Changes to a minibinder against a peptidase M17 N-terminal domain-containing protein

The target was the peptidase M17 leucyl aminopeptidase N-terminal domain-containing protein from Myxococcota.

Target sequence: MALSVLPLDLARWDEAKRDCLVLPVFKDDRPLRGAAGLADWRMCGRLSRLVKTNRASAEAGETMLLPPGRRLKFSRILWFGLGESKGYSDDRFRKDLDWILTVVGKANVTDWAVQPPGRASGLIGARRAVELMMELEALDTQPVVLLEDPAGQKDIAELLRSQREAIVR

Starting minibinder: DVELELDDIFDPDEDDEQKKIRIKKIKKFFESKGFDVEEDGDVLIIKLKKKGSINQLLKALQEFEDENPDAELFFKLKSLPNL

Predicted complex (target, then binder):
Amino acid sequence: MALSVLPLDLARWDEAKRDCLVLPVFKDDRPLRGAAGLADWRMCGRLSRLVKTNRASAEAGETMLLPPGRRLKFSRILWFGLGESKGYSDDRFRKDLDWILTVVGKANVTDWAVQPPGRASGLIGARRAVELMMELEALDTQPVVLLEDPAGQKDIAELLRSQREAIVR
Amino acid sequence: DVELELDDIFDPDEDDEQKKIRIKKIKKFFESKGFDVEEDGDVLIIKLKKKGSINQLLKALQEFEDENPDAELFFKLKSLPNL
Repeated sequence: MALSVLPLDLARWDEAKRDCLVLPVFKDDRPLRGAAGLADWRMCGRLSRLVKTNRASAEAGETMLLPPGRRLKFSRILWFGLGESKGYSDDRFRKDLDWILTVVGKANVTDWAVQPPGRASGLIGARRAVELMMELEALDTQPVVLLEDPAGQKDIAELLRSQREAIVR
Repeated sequence: DVELELDDIFDPDEDDEQKKIRIKKIKKFFESKGFDVEEDGDVLIIKLKKKGSINQLLKALQEFEDENPDAELFFKLKSLPNL
């Protein structure tokens, strides 16, 4: 099982040309953070306007489908409202990820990119997020790319190296 | 079967009659692209019956926004788990 990683860099996202950008967003992400903030900038503030006009609230369970416009190379955007960030935990991360996988699968997404829930706000470390993702058998076959800052990229690379060494038996 | 609620970022200066005209314009556009569209109050419900229709829907949405640059359409998913 090999996870790929891309930086939080719009030019690199354009080169990757993934089908779906997945944006997990907390209700208290005001302004939008991380990957959602970068996408918002490329979309000329469109996501922020949805929040300001109360068309999107990021309440737990809110699911939106949006076109990326002509400025993003993804074919579609899926938005997942996570509710309040207070009290975010490994158990909530697992539930959020299971929910995302269910929607992604039923939407016939062929490949996708995500900054994992809680990563933009520092609520979960990059290594821990990947460890939790690896617990889910459904991810073994998922064509998913993780969006991360340089520190997260380093942490994930170290985790993947140690996992390869552990598999040598 | 997938049901999506199609909505728009409203113009705060728009009265109820102007809003209804805009909603009907959007409805006629998506119907012209072959979609089954129903009005539900101030929103439109699009029912997708076939695989791959989501990509056609997103293409139609982009075409509408190209012709109507002030429009900012989005979909909320209503019919989980059949998204």

All structures were generated by a model, and the effects on binding were predicted from them rather than measured.

The first variant put glutamine in place of the binder's Lys51 and was expected to make little difference. The lysine, in a loop, had no lasting contact with the target, whereas glutamine hydrogen-bonded to target Asn108 and the backbone of target Lys106. Those bonds brought no apparent benefit, and the starting design remained the parent, the best design so far and the basis for further changes.

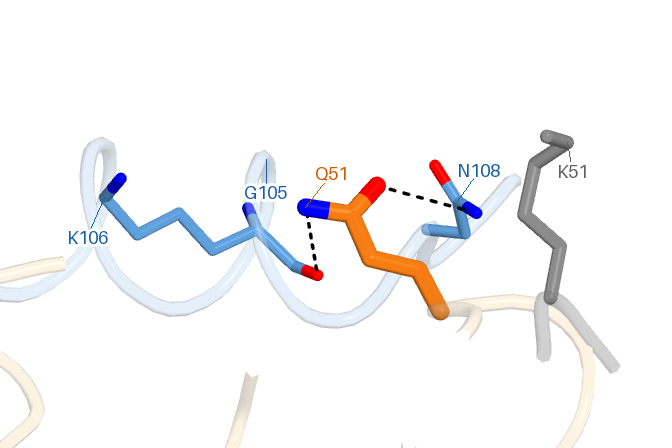
Glutamine (orange) in place of binder Lys51 (gray), with target Gly105, Lys106 and Asn108 in blue. Dashes in these pictures mark polar contacts in a single prediction; the text goes by what most predictions agree on, which may be fewer bonds.

Phenylalanine in place of Leu58, together with aspartate in place of Glu72, was expected to hurt. In the binder's second helix, the ring kept leucine's contacts with target Leu65 and Arg76 and also reached target Leu78. Binder Glu72, in a loop, had lain against target Arg46 while forming a salt bridge with target Arg49; the shorter aspartate bridged to Arg46 instead. Neither change was kept.

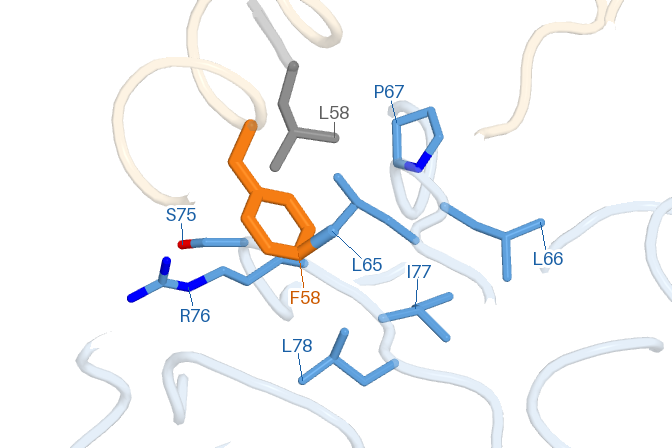
Phenylalanine in place of binder Leu58, near target Leu65, Pro67, Arg76 and Leu78.

On its own, phenylalanine in place of Leu58 was expected to be roughly neutral. The ring still met target Leu65 and Arg76, now adding target Leu66 and Pro67. This suggested that the preceding loss came from the aspartate or from the combination. The parent retained its leucine.

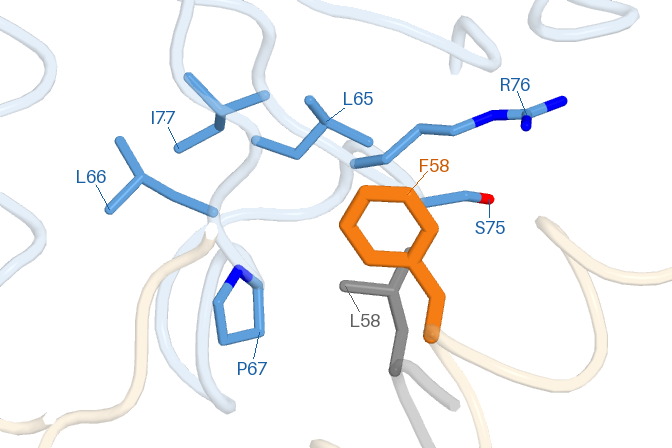
Phenylalanine in place of binder Leu58, alongside target Leu65, Leu66, Pro67 and Arg76.

A variant with tyrosine in place of Phe10 and aspartate in place of Glu65 was expected to hurt and was set aside. Either ring at binder loop position 10 only grazed target Arg55, and either acid in the second helix formed a salt bridge with target Arg46. The contacts therefore did not explain the loss.

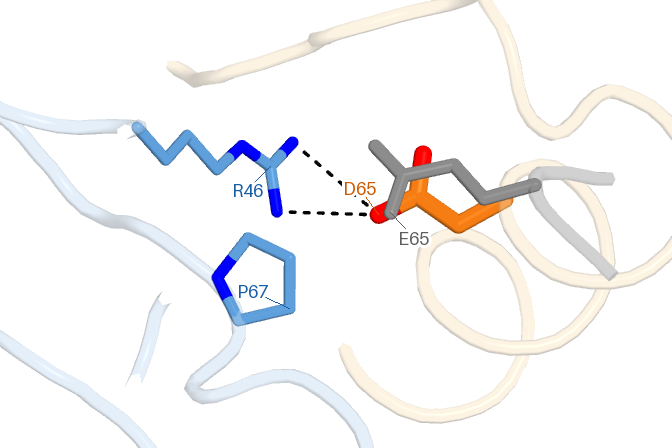
Aspartate in place of binder Glu65, with target Arg46 and Pro67.

Histidine in place of Asp7, paired with glutamine in place of Lys51, was expected neither to help nor to hurt. The binder's first strand lost its salt bridge from Asp7 to target Arg55, and this time the glutamine only brushed target Lys106 and Asn108. The bridge thus seemed dispensable, at least in this pairing. The parent was unchanged.

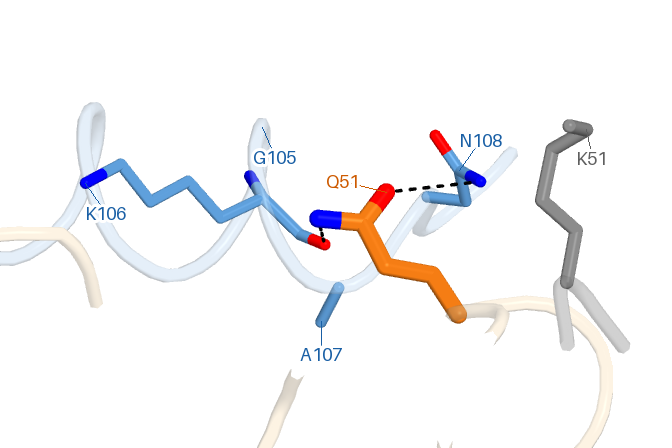
Glutamine in place of binder Lys51, beside target Lys106, Ala107 and Asn108.

Putting glutamine in place of Glu72 and tryptophan in place of Leu77 was expected to hurt. The neutral glutamine reduced the salt bridge with target Arg49 to a hydrogen bond and no longer rested on target Arg46. In the binder's fourth strand, tryptophan preserved the backbone hydrogen bond and packing with target Thr63 while reaching target Leu78, Val103 and Ala107. Either the lost charge or the added bulk could have outweighed that wider contact, and both changes were dropped.

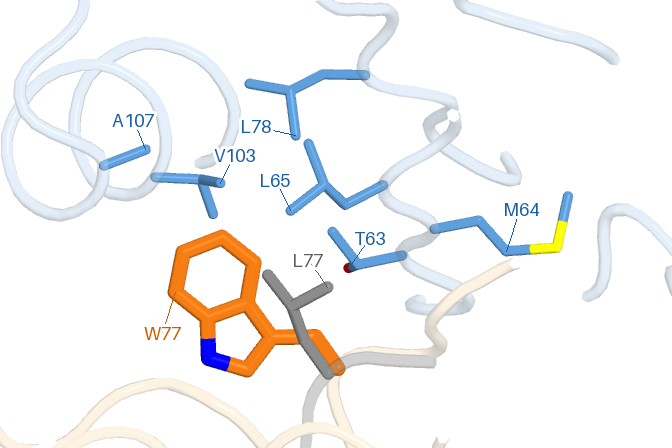
Tryptophan in place of binder Leu77, among target Thr63, Leu78, Val103 and Ala107.

Leucine in place of Glu65, with isoleucine in place of Phe74, was also expected to hurt. The leucine touched target Pro67 but gave up the salt bridge to target Arg46, which lost its packing against binder Glu72 as well. On the fourth strand, isoleucine met the same target residues as the ring had: Leu50, Arg55, Met64 and Leu66. Removing an acid beside the arginine was a plausible cause, though a poorer fit of the smaller isoleucine could not be excluded. The parent stood.

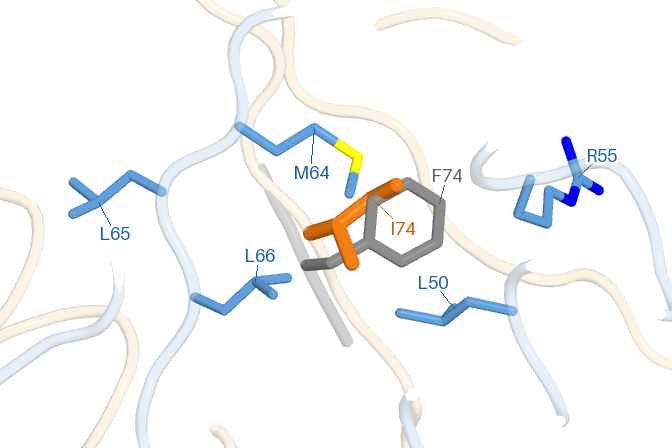
Isoleucine in place of binder Phe74, with target Leu50, Arg55, Met64 and Leu66.

Methionine in place of Ile54 was expected to help greatly, and this variant became the parent. From the second helix, isoleucine had only skimmed target Leu65, Arg76 and Ala107, whereas methionine settled against Leu65 and Ala107. Its longer, unbranched and flexible side chain probably reached a hydrophobic patch that isoleucine could not fill. The gain came even though binder Asp7 lost its bridge to target Arg55 and binder Phe74 lost contact with target Met64.

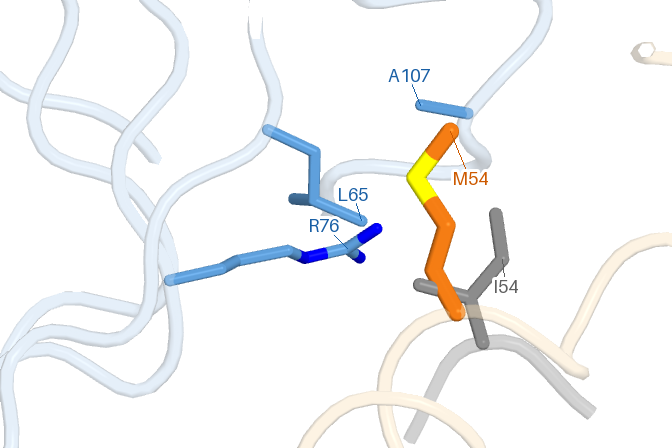
Methionine in place of binder Ile54, near target Leu65, Arg76 and Ala107.

Leucine in place of the new Met54 was expected to hurt badly, so methionine stayed. Leucine still touched target Leu65 and Ala107, and the contacts just lost by binder Asp7 and Phe74 returned. However, binder Leu58 parted from target Pro67, and binder Leu77 from target Met64 and Leu65. With both branched residues faring much worse than methionine, shape appeared to matter here beyond hydrophobicity alone.

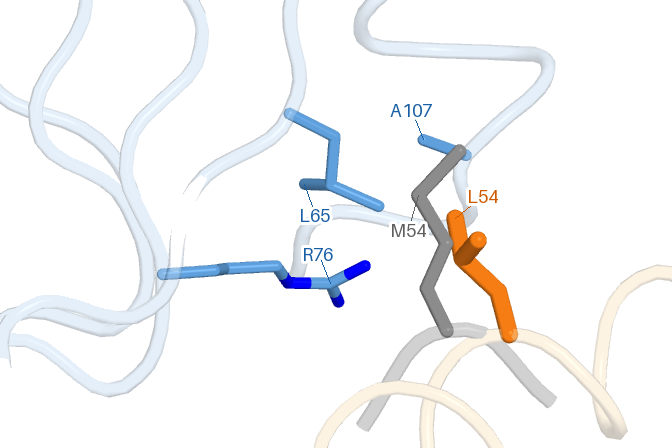
Leucine in place of binder Met54, near target Leu65, Arg76 and Ala107.

With arginine in place of Lys51, no real effect was expected. In this parent the lysine already lay against target Asn108, and arginine did the same with the same charge. New contacts from binder Leu4 to target Leu65 and from binder Leu80 to target Val103 brought no evident advantage, and the change was not adopted.

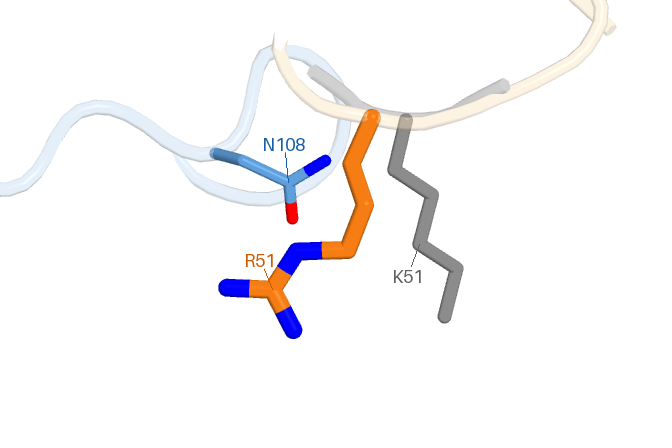
Arginine in place of binder Lys51, beside target Asn108.

The combination of aspartate in place of Glu72 and alanine in place of Leu77 was expected to hurt severely and was discarded. Aspartate formed salt bridges with target Arg46 and Arg49. Alanine kept the backbone bond and packing with target Thr63 but fell short of target Met64 and Leu65, and binder Gln62 lost touch with target Arg70. Reduced hydrophobic packing was a likely contributor, but the aspartate had appeared in an earlier losing variant, so neither change could be blamed alone.

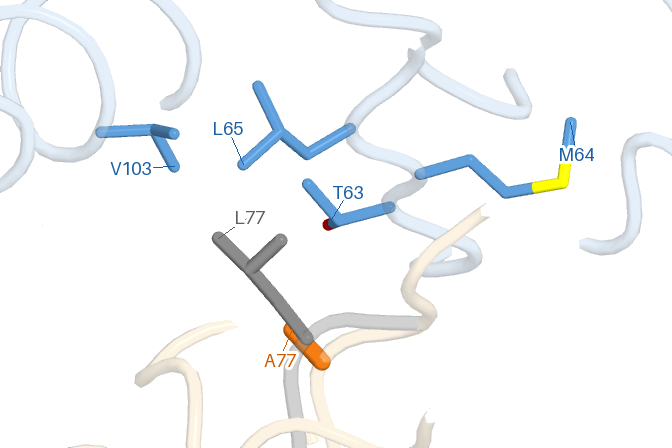
Alanine in place of binder Leu77, with target Thr63, Met64, Leu65 and Val103.

Tyrosine in place of Phe10, together with glutamine in place of Pro81, was expected to help, and both loop changes joined Met54 in a new parent. Tyrosine rested against target Arg55, which phenylalanine had only grazed; aromatic rings often suit arginine's flat, charged end. Neither residue at binder position 81 held a contact, but neighbouring Leu80 gained one with target Val103, perhaps because removing proline freed the loop. Binder Asp7 regained its bridge to target Arg55, while binder Leu77 left target Met64 and Leu65. No variant isolated either change, so the credit belonged to the pair.

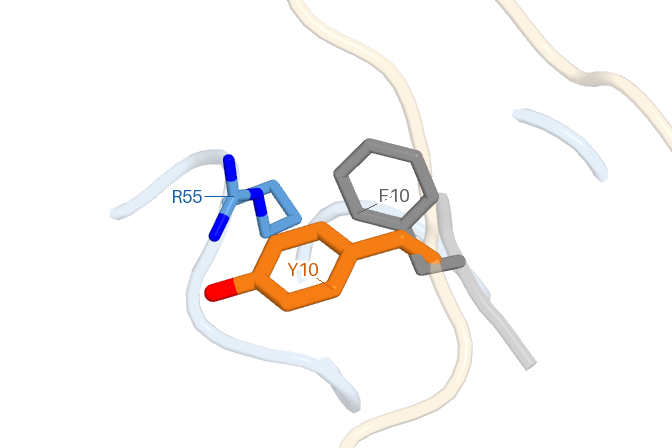
Tyrosine in place of binder Phe10, next to target Arg55.

Lysine in place of Gln62, in the second helix, was expected to hurt. Glutamine had lain against target Arg70, but lysine found no stable partner, plausibly because the like charges repelled. Binder Lys51 and Leu58 also lost their respective contacts with target Asn108 and Pro67, although binder Glu65 now touched that proline. Glutamine was retained.

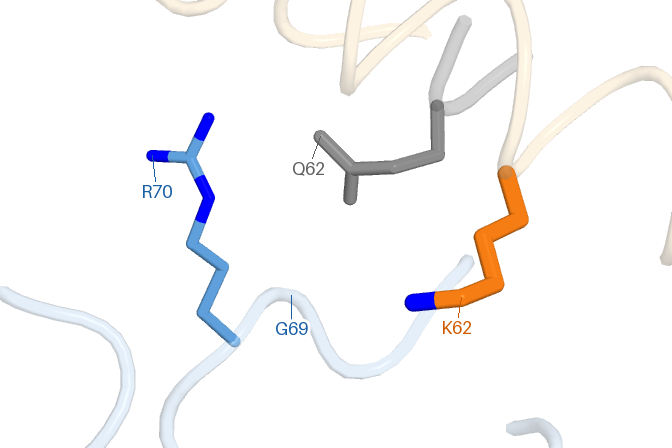
Lysine in place of binder Gln62, with target Gly69 and Arg70.

A variant carrying isoleucine in place of Phe75 was expected to hurt and was not kept. Both fourth-strand residues made a backbone hydrogen bond and side-chain contact with target Leu65. Elsewhere, binder Met54 lost target Ala107 and binder Gln62 lost target Arg70, while binder Leu77 regained target Met64. The ring may have helped position the second helix against the target.

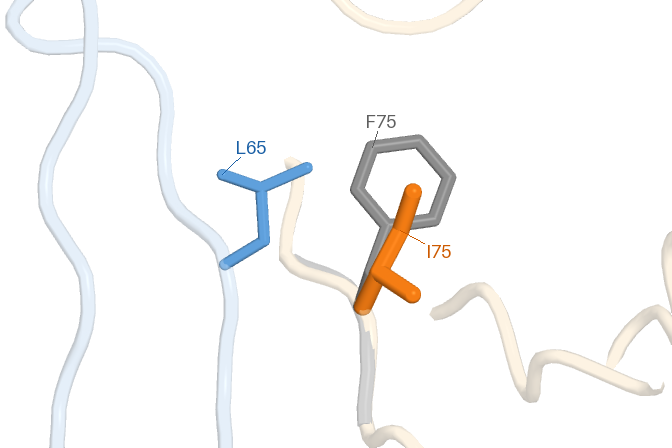
Isoleucine in place of binder Phe75, beside target Leu65.

Phenylalanine in place of Leu58, tried on the current parent, was expected to hurt. The ring kept target Leu65 and Arg76 but exchanged target Pro67 for Leu78. Binder Phe75 lost its packing with target Leu65 as binder Leu4 gained it, and binder Gln62 separated from target Arg70. Bulk tolerated in the starting design seemed to fit less well here, perhaps because binder Met54 now shared the patch. Leucine stayed.

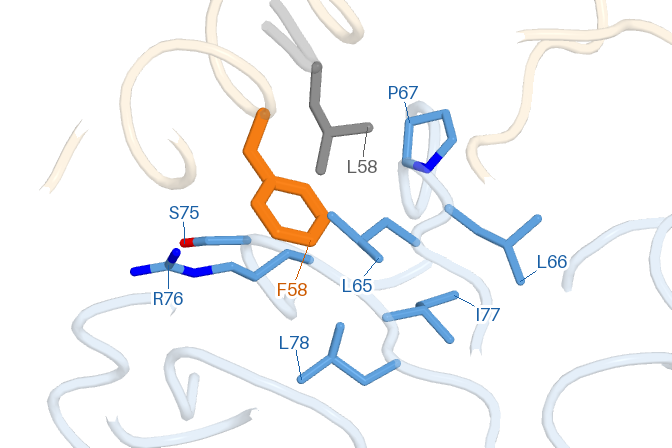
Phenylalanine in place of binder Leu58, among target Leu65, Pro67, Arg76 and Leu78.

Valine in place of Asp8 and lysine in place of Gln56 were together expected to hurt, leaving the parent unchanged. In the first strand, valine made a backbone hydrogen bond to target Arg55, which aspartate had hardly touched in this parent. Position 56, in the binder's second helix, had no persistent target contact either way, but binder Gln62 again lost target Arg70. The contacts gave no clear cause, though both changes made the binder more positive against an arginine-rich surface.

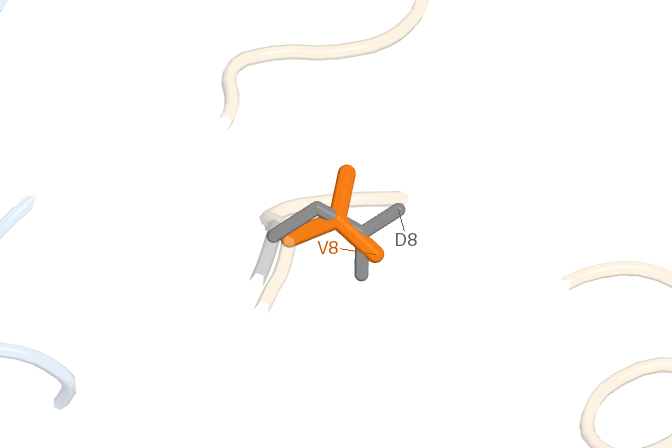
Valine in place of binder Asp8, with no target residue near enough to be drawn.

The best design overall carried methionine in place of Ile54, tyrosine in place of Phe10 and glutamine in place of Pro81. It was predicted to bind far better than the starting design, and its interface was modelled with confidence.

Final sequence: DVELELDDIYDPDEDDEQKKIRIKKIKKFFESKGFDVEEDGDVLIIKLKKKGSMNQLLKALQEFEDENPDAELFFKLKSLQNL

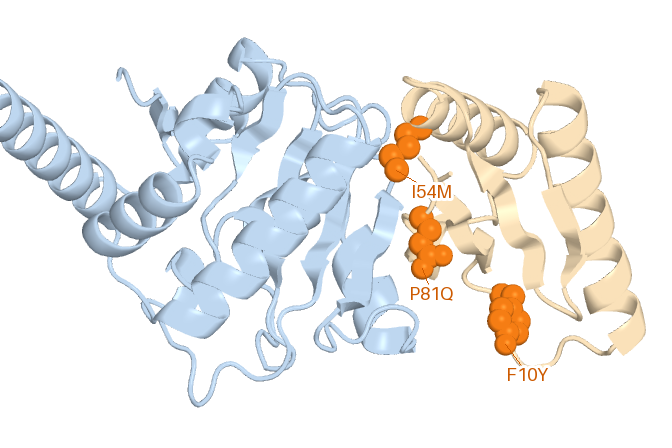
The final complex, with the target in pale blue, the binder in pale orange and the side chains that differ from the start as orange spheres.

The predictions favored a binder that paired a strand with the target and surrounded it with well-fitted hydrophobic side chains. Binder Phe75 and Leu77 made backbone hydrogen bonds with target Leu65 and Thr63, respectively, while binder Phe74 and Ile9 covered target Leu50. The clearest preference was for a long, flexible methionine at binder position 54, against target Leu65 and Ala107. Binder Leu58 and Leu61 covered target Pro67, and binder Leu80 met target Thr102, Val103 and Lys106.

Around that core, the predictions favored acidic or neutral partners for the target's arginines: binder Glu65 for target Arg46, binder Glu72 for target Arg49, and binder Gln62 and Asp66 for target Arg70. Target Arg55 was met by binder Asp7 and Tyr10, the latter favored in combination with Gln81, and binder Lys76 supplied the opposite charge to target Glu62. Binder position 51 tolerated lysine, glutamine or arginine. The single changes argued against branched residues at binder position 54, isoleucine at 75, lysine at 62 and, in the improved design, phenylalanine at 58. Less certainly, because the evidence came from paired changes, the predictions favored keeping both glutamates at 65 and 72, the ring at 74 and a medium-sized leucine at 77, and avoiding extra positive charge.